Client: A phenylalanine on an exposed strand marks this site on my target, a cupin domain-containing protein.

The target sequence is: MAFYRLFTGPDGQSHMEEYKPPNEMPATGLVFRKHEPGNFIDWHTAPRKQFLVTLEGEVEIGLGDGTVYRLGPGDMMLAEDLDGQGHTTRAVGEIPRVSIAIPVE

My starting minibinder, of 82 residues, is: DVDDDDDDYDDDDNPKYEIRINIKKNTIKANNEDFLKHLKEFAKKLDKFLKKIEGEDDYFKAIRKLLIKVFKQVIKFLKQLQ

Predicted complex (target, then binder):
Amino acid sequence: MAFYRLFTGPDGQSHMEEYKPPNEMPATGLVFRKHEPGNFIDWHTAPRKQFLVTLEGEVEIGLGDGTVYRLGPGDMMLAEDLDGQGHTTRAVGEIPRVSIAIPVE
Amino acid sequence: DVDDDDDDYDDDDNPKYEIRINIKKNTIKANNEDFLKHLKEFAKKLDKFLKKIEGEDDYFKAIRKLLIKVFKQVIKFLKQLQ
């Protein structure tokens, strides 16, 4: 299981780094989503700072430099690339992507 | 709040199903008519995930605590519908 942070660098591009999850998570809610295999969201920024958890299936996060990160069950990402070019998101593999999003401060 | 500030719907995002859970207001909303089926599916997959991270180190402590609270809310809600 890996923890990532997705953020906007000074070059206006999204970058990915290993992340240490917070000791507290004062969330008031969450969003459960299911995507069919092959679902693709073209270049976009995170709509808000949020924690994303993959429960089932796999997702690929694509960055401006062509780098791709593949997240599977148990992988987590703090998405905070709120501006710039953002990233792409693709549900991959043979089963639906099942995930939760947890808005945070 | 997730429910109160739901202006962030991404027009390019097309999930098969979406369920929004407000822990503070104890409400659950869905974007399609198969709501009960998908809430049951969510409960099953969340339970499986919680077991997967059982006994993990302090890294998962905060997320586990939150997800257990959500799981209990979902189960209680499902029981009230039966």

Consultant: That is target Phe32. The binder pairs its own strand with that one and lays two helices over the neighbouring hydrophobic surface. All structures and outcomes here are computed, and none is confirmed by experiment. Each trial makes substitutions in the parent, the best binder so far.

Client: I claim the Ile23Leu variant and the parent bind about equally. True or false?

Consultant: True, as predicted, so the parent stays. In the loop after the binder's strand, either residue makes a backbone hydrogen bond with target Thr28 and rests on Thr28 and Gly29. Leucine also reaches target Ala27, without evident benefit.

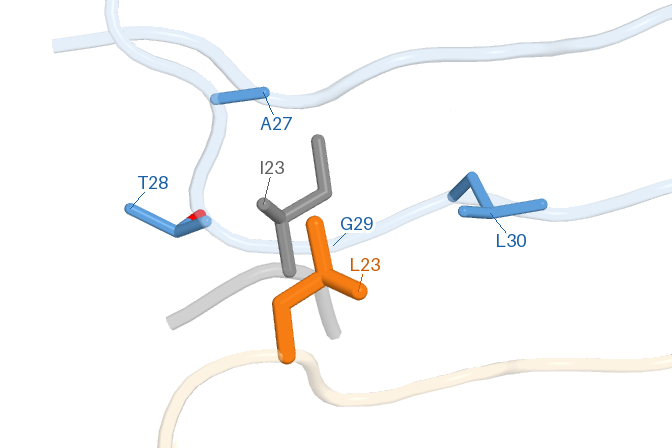
Ile23Leu, with the old side chain gray, the new one orange, and target Ala27 to Leu30 blue. Only one of the repeated predictions is pictured each time, with dashes for its possible hydrogen bonds; some don't hold up in repeat predictions, and the text doesn't count them.

Client: Do Tyr9Leu and Pro15Ala together reduce affinity?

Consultant: No, they raise predicted affinity, and both are carried forward. Loop position 9 has no lasting target contact either way, while Ala15, just before the binder's strand, lies against target Arg33 and His35 as proline did. Binder Asp13 now touches target Arg33. Losing proline may let the loop settle, but the trial cannot separate the substitutions.

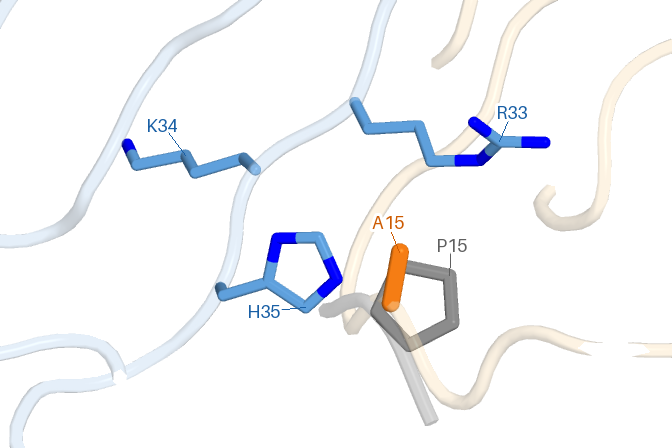
Pro15Ala beside target Arg33, Lys34 and His35.

Client: Does Leu46Ala show enhanced affinity over the parent?

Consultant: No, modelled affinity is greatly diminished, and it is dropped. Both residues, in the first helix, only graze target Phe32, Leu55 and Ile100, so contacts explain little. Alanine may leave a cavity where leucine supported the helix.

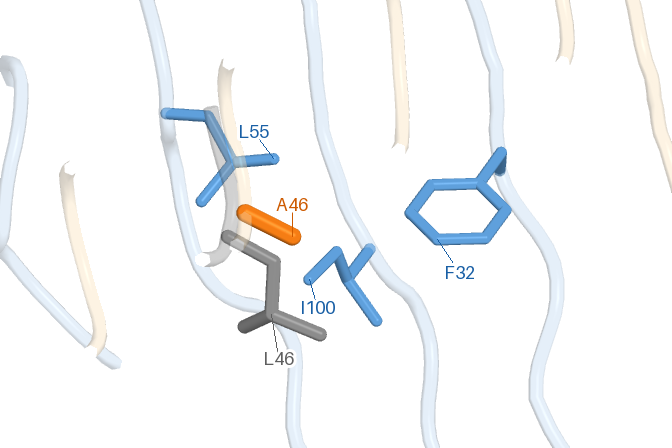
Leu46Ala near target Phe32, Leu55 and Ile100.

Client: Lys52Asn with Ile63Tyr binds about as well as the parent. True or false?

Consultant: False; it is predicted to bind worse, so neither stays. In the first helix, Lys52 touched target Met1 and hydrogen-bonded to the backbone of target Pro73; asparagine does neither. In the second, Tyr63 meets the same target pocket as isoleucine: Phe3, Pro21, Phe51 and Met76. Crowding there or the lost lysine contacts could be responsible.

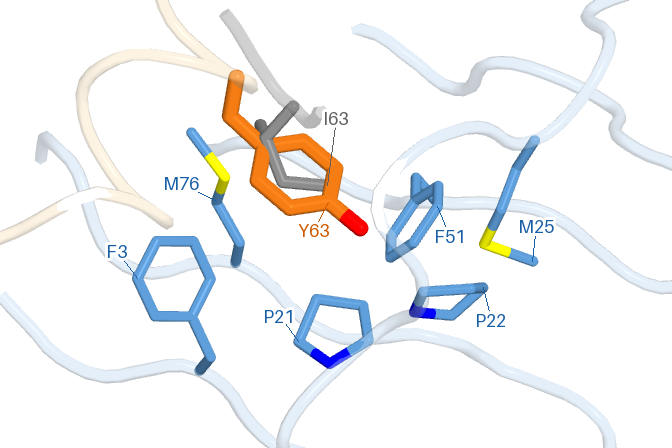
Ile63Tyr among target Phe3, Pro21, Phe51 and Met76.

Client: Do Ile21Phe and Ile23Leu lower affinity?

Consultant: No, they leave computed affinity about as it is, and the parent stands. Both keep their backbone hydrogen bonds, while the strand side chain at 21 shifts from target Leu30 to Phe32. These positions seem to tolerate other hydrophobic shapes.

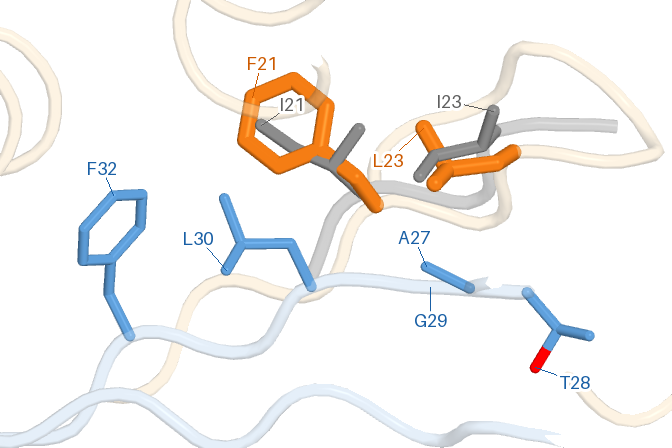
Ile21Phe and Ile23Leu along target Thr28, Gly29, Leu30 and Phe32.

Client: Is affinity enhanced by Ile63Val?

Consultant: Yes, the prediction improves, and this becomes the parent. Valine still touches target Phe3, Pro21, Phe51 and Met76. Since the partners are unchanged, I can only infer that a side chain one carbon smaller fits more comfortably.

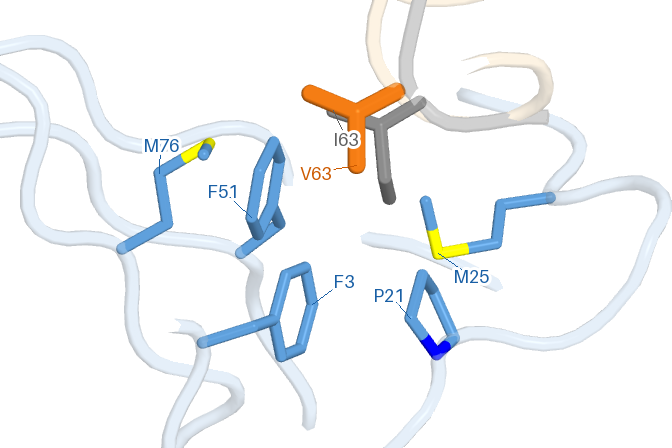
Ile63Val among target Phe3, Pro21, Phe51 and Met76.

Client: Suppose I say His38Phe with Phe42Lys matches the parent. Is that true?

Consultant: No; predicted binding is far worse, and the pair is discarded. In the parent's first helix, His38 makes no regular target contact, but Phe42 sits against target Phe32, Arg33 and Val98. The variant cannot be placed reliably, so its contacts are unknown. Putting a charge on that largely hydrophobic patch is a plausible cause, though not an isolated one.

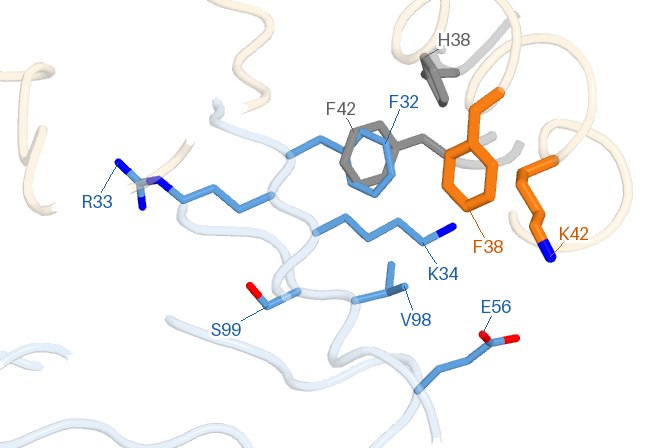
His38Phe and Phe42Lys, overlaid on the parent's pose, near target Phe32, Arg33 and Val98.

Client: Do Asp7Trp and Val63Tyr reduce affinity?

Consultant: Yes, expected affinity falls sharply, so the parent stays. Loop residue 7 gains a contact with target Val31. Tyr63 keeps target Phe3 and Met76 but trades Pro21 and Phe51 for Met25 and Val53. Both variants with tyrosine here have lost ground, suggesting it is too bulky, although each had another substitution.

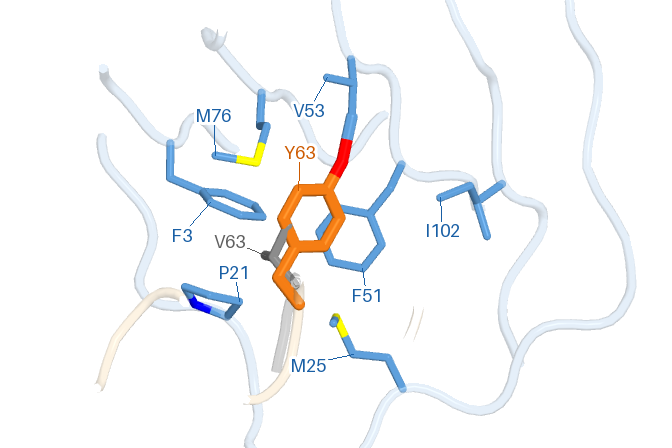
Val63Tyr among target Phe3, Met25, Val53 and Met76.

Client: Does Ile21Ser with Ile23Gln show enhanced affinity?

Consultant: No, it is much diminished in the prediction, and neither is kept. The isoleucines covered target Ala27 through Leu30, whereas the variant has no dependable placement. Polar side chains probably remove packing that helps hold the paired strands together.

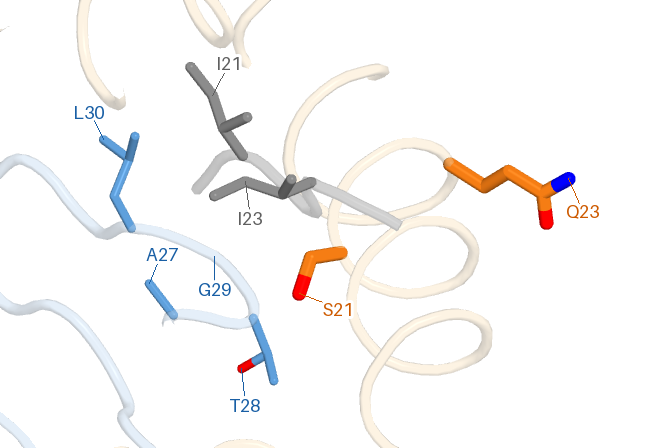
Ile21Ser and Ile23Gln, overlaid on the parent's pose, beside target Ala27 to Leu30.

Client: Ile19Val with His38Leu binds about like the parent. True or false?

Consultant: False; it is modelled to bind worse and is set aside. Strand residue 19 keeps its backbone hydrogen bond with target Phe32, and 38 still has no stable partner. Elsewhere, binder Lys16 and Tyr59 lose packing against target Glu36 and Lys20, respectively. The cost may be indirect.

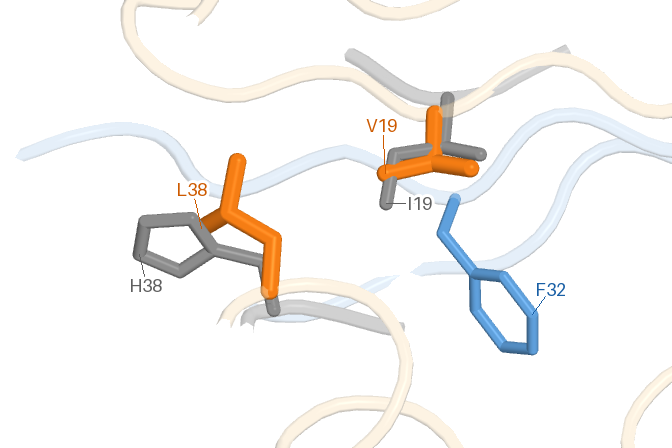
Ile19Val and His38Leu with target Phe32.

Client: Do Ala62Gly and Val74Thr weaken binding?

Consultant: No, they strengthen predicted binding, and both join the parent. In the second helix, Ala62 rested on target Asn23, which glycine only brushes. Val74 skimmed target Leu30, whereas threonine settles against Phe32. Binder Lys65 gains a salt bridge to target Glu24, while binder Glu41 loses one to target Lys34. The helix may sit differently, but neither substitution can take sole credit.

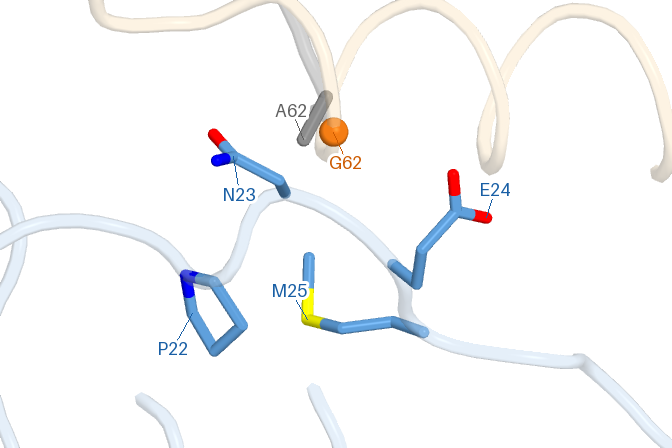
Ala62Gly beside target Pro22 to Met25.

Client: Does Lys45Val with Val70Ile improve on the parent's affinity?

Consultant: No, computed affinity drops steeply, and the parent stands. Val45, in the first helix, still touches target Leu55, Glu56 and Val98, but cannot make lysine's salt bridge to that glutamate. Ile70, in the second, keeps target Leu30 and loses Ile102. Either loss could matter.

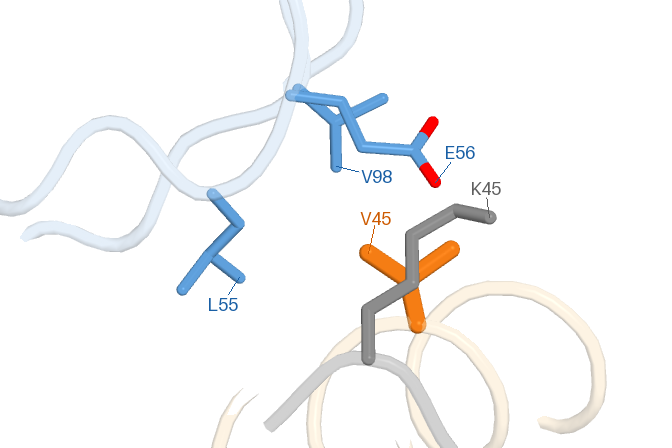
Lys45Val against target Leu55, Glu56 and Val98.

Client: My claim is that Tyr17Thr and the parent bind about equally. True?

Consultant: True, by prediction, so tyrosine stays. Threonine gives up packing against target Lys34 but retains the backbone hydrogen bond to it, which appears to matter more at this strand position.

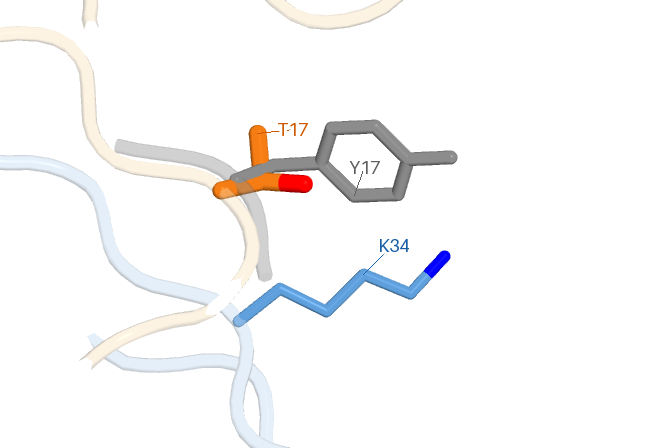
Tyr17Thr beside target Lys34.

Client: Do Val70Ile and Gln73Thr reduce affinity?

Consultant: No, expected affinity is about the same, and neither is adopted. Ile70 keeps both target Leu30 and Ile102 here, and its helix neighbour at 73 goes from no regular contact to grazing Leu30. Isoleucine can evidently be tolerated, which points to Lys45Val as the likelier cause of the earlier drop.

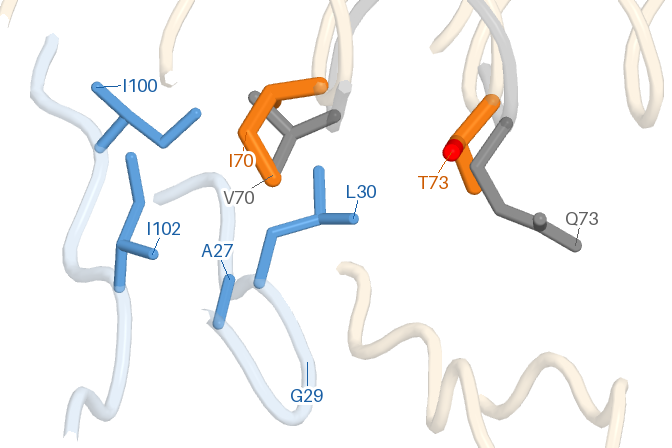
Val70Ile and Gln73Thr near target Leu30, Ile100 and Ile102.

Client: Does Arg20Lys with Ile23Leu show enhanced affinity?

Consultant: No, modelled affinity is comparable, so the parent remains. On the strand, Lys20 keeps contact with target Val31 without arginine's close approach to the positive target Arg33. Leu23 adds target Ala27 and Leu30 to its contacts. Both look helpful, yet together they bring no clear gain.

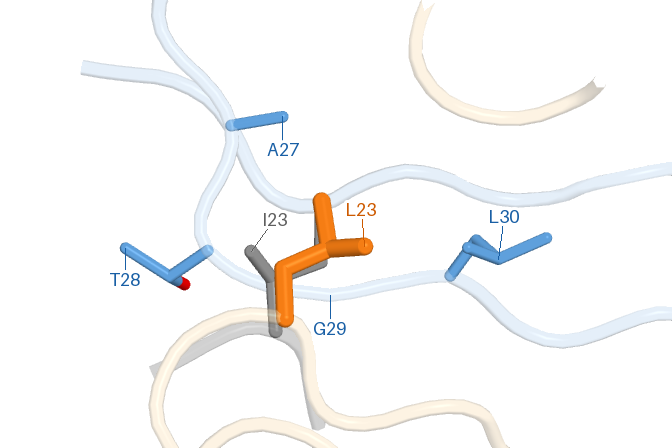
Ile23Leu along target Ala27 to Leu30.

Client: Asp10Pro binds about as well as the parent. True or false?

Consultant: True, they are predicted to be about equal, and aspartate stays. Proline loses this loop residue's salt bridge with target Arg33 and finds no replacement. That bridge may be dispensable because binder Asp11 and Glu18 pair with the same arginine in the parent.

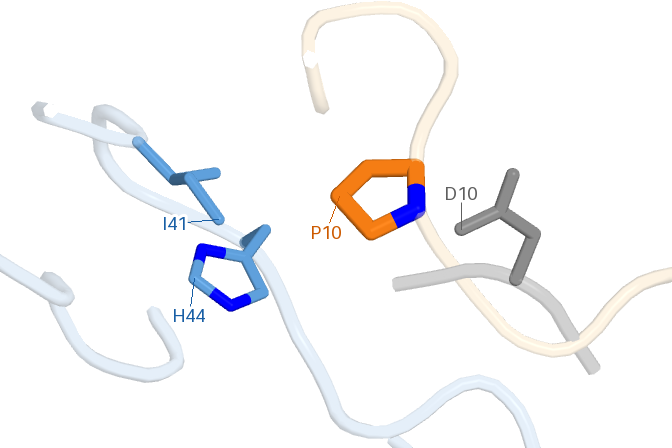
Asp10Pro near target Ile41 and His44.

Client: Does Lys69Arg lower affinity?

Consultant: No, predicted affinity is essentially unchanged, and lysine stays. From the second helix, either side chain donates a hydrogen bond to the backbone of target Ala27.

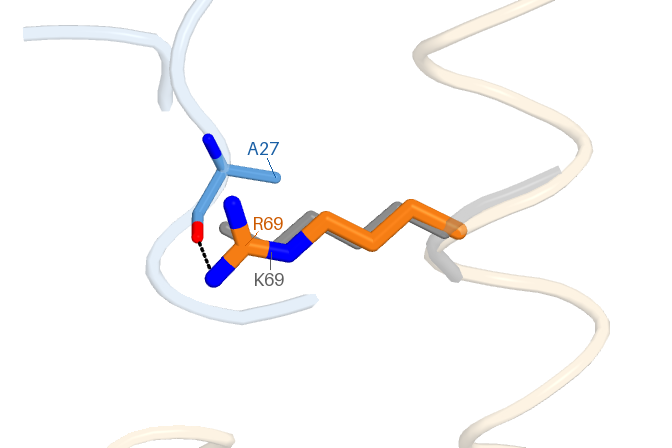
Lys69Arg beside target Ala27.

Client: Which design comes out best overall?

Consultant: The one carrying Tyr9Leu, Pro15Ala, Ala62Gly, Ile63Val and Val74Thr, which is predicted to bind far better than the start.

Its sequence is: DVDDDDDDLDDDDNAKYEIRINIKKNTIKANNEDFLKHLKEFAKKLDKFLKKIEGEDDYFKGVRKLLIKVFKQTIKFLKQLQ

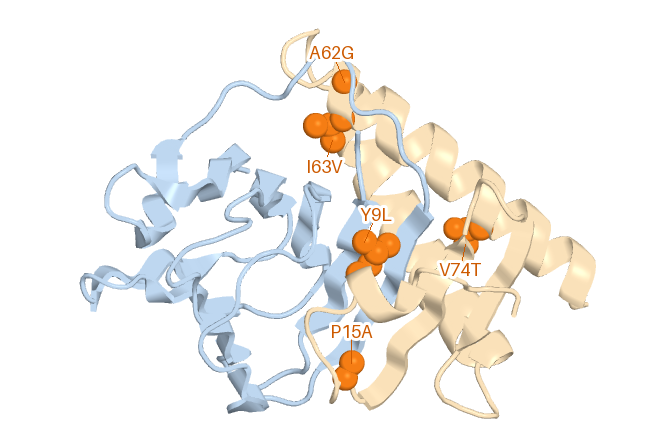
The final complex, with the target pale blue, the binder pale orange, and side chains that differ from the start as orange spheres.

Client: What does this target want from a binder?

Consultant: The predictions favor backbone pairing between binder residues 16 to 23 and the target stretch from Thr28 to Lys34, with hydrophobic side chains at binder positions 21 and 23. In the first helix, they favor Phe42 and Leu46 around target Phe32, and a positive Lys45 facing target Glu56. In the second, they favor compact Val63 in the pocket by target Phe51 and Met76, with valine or isoleucine at 70. Leu9 with Ala15, and Gly62 with Thr74, are supported only as pairs, while positions 10, 17, 20 and 69 tolerate the substitutions tried.

Avoid shrinking binder Leu46 to alanine. On the less direct evidence of paired substitutions, also avoid tyrosine at 63, lysine at 42, polar residues at both 21 and 23, and losing the charge at 45.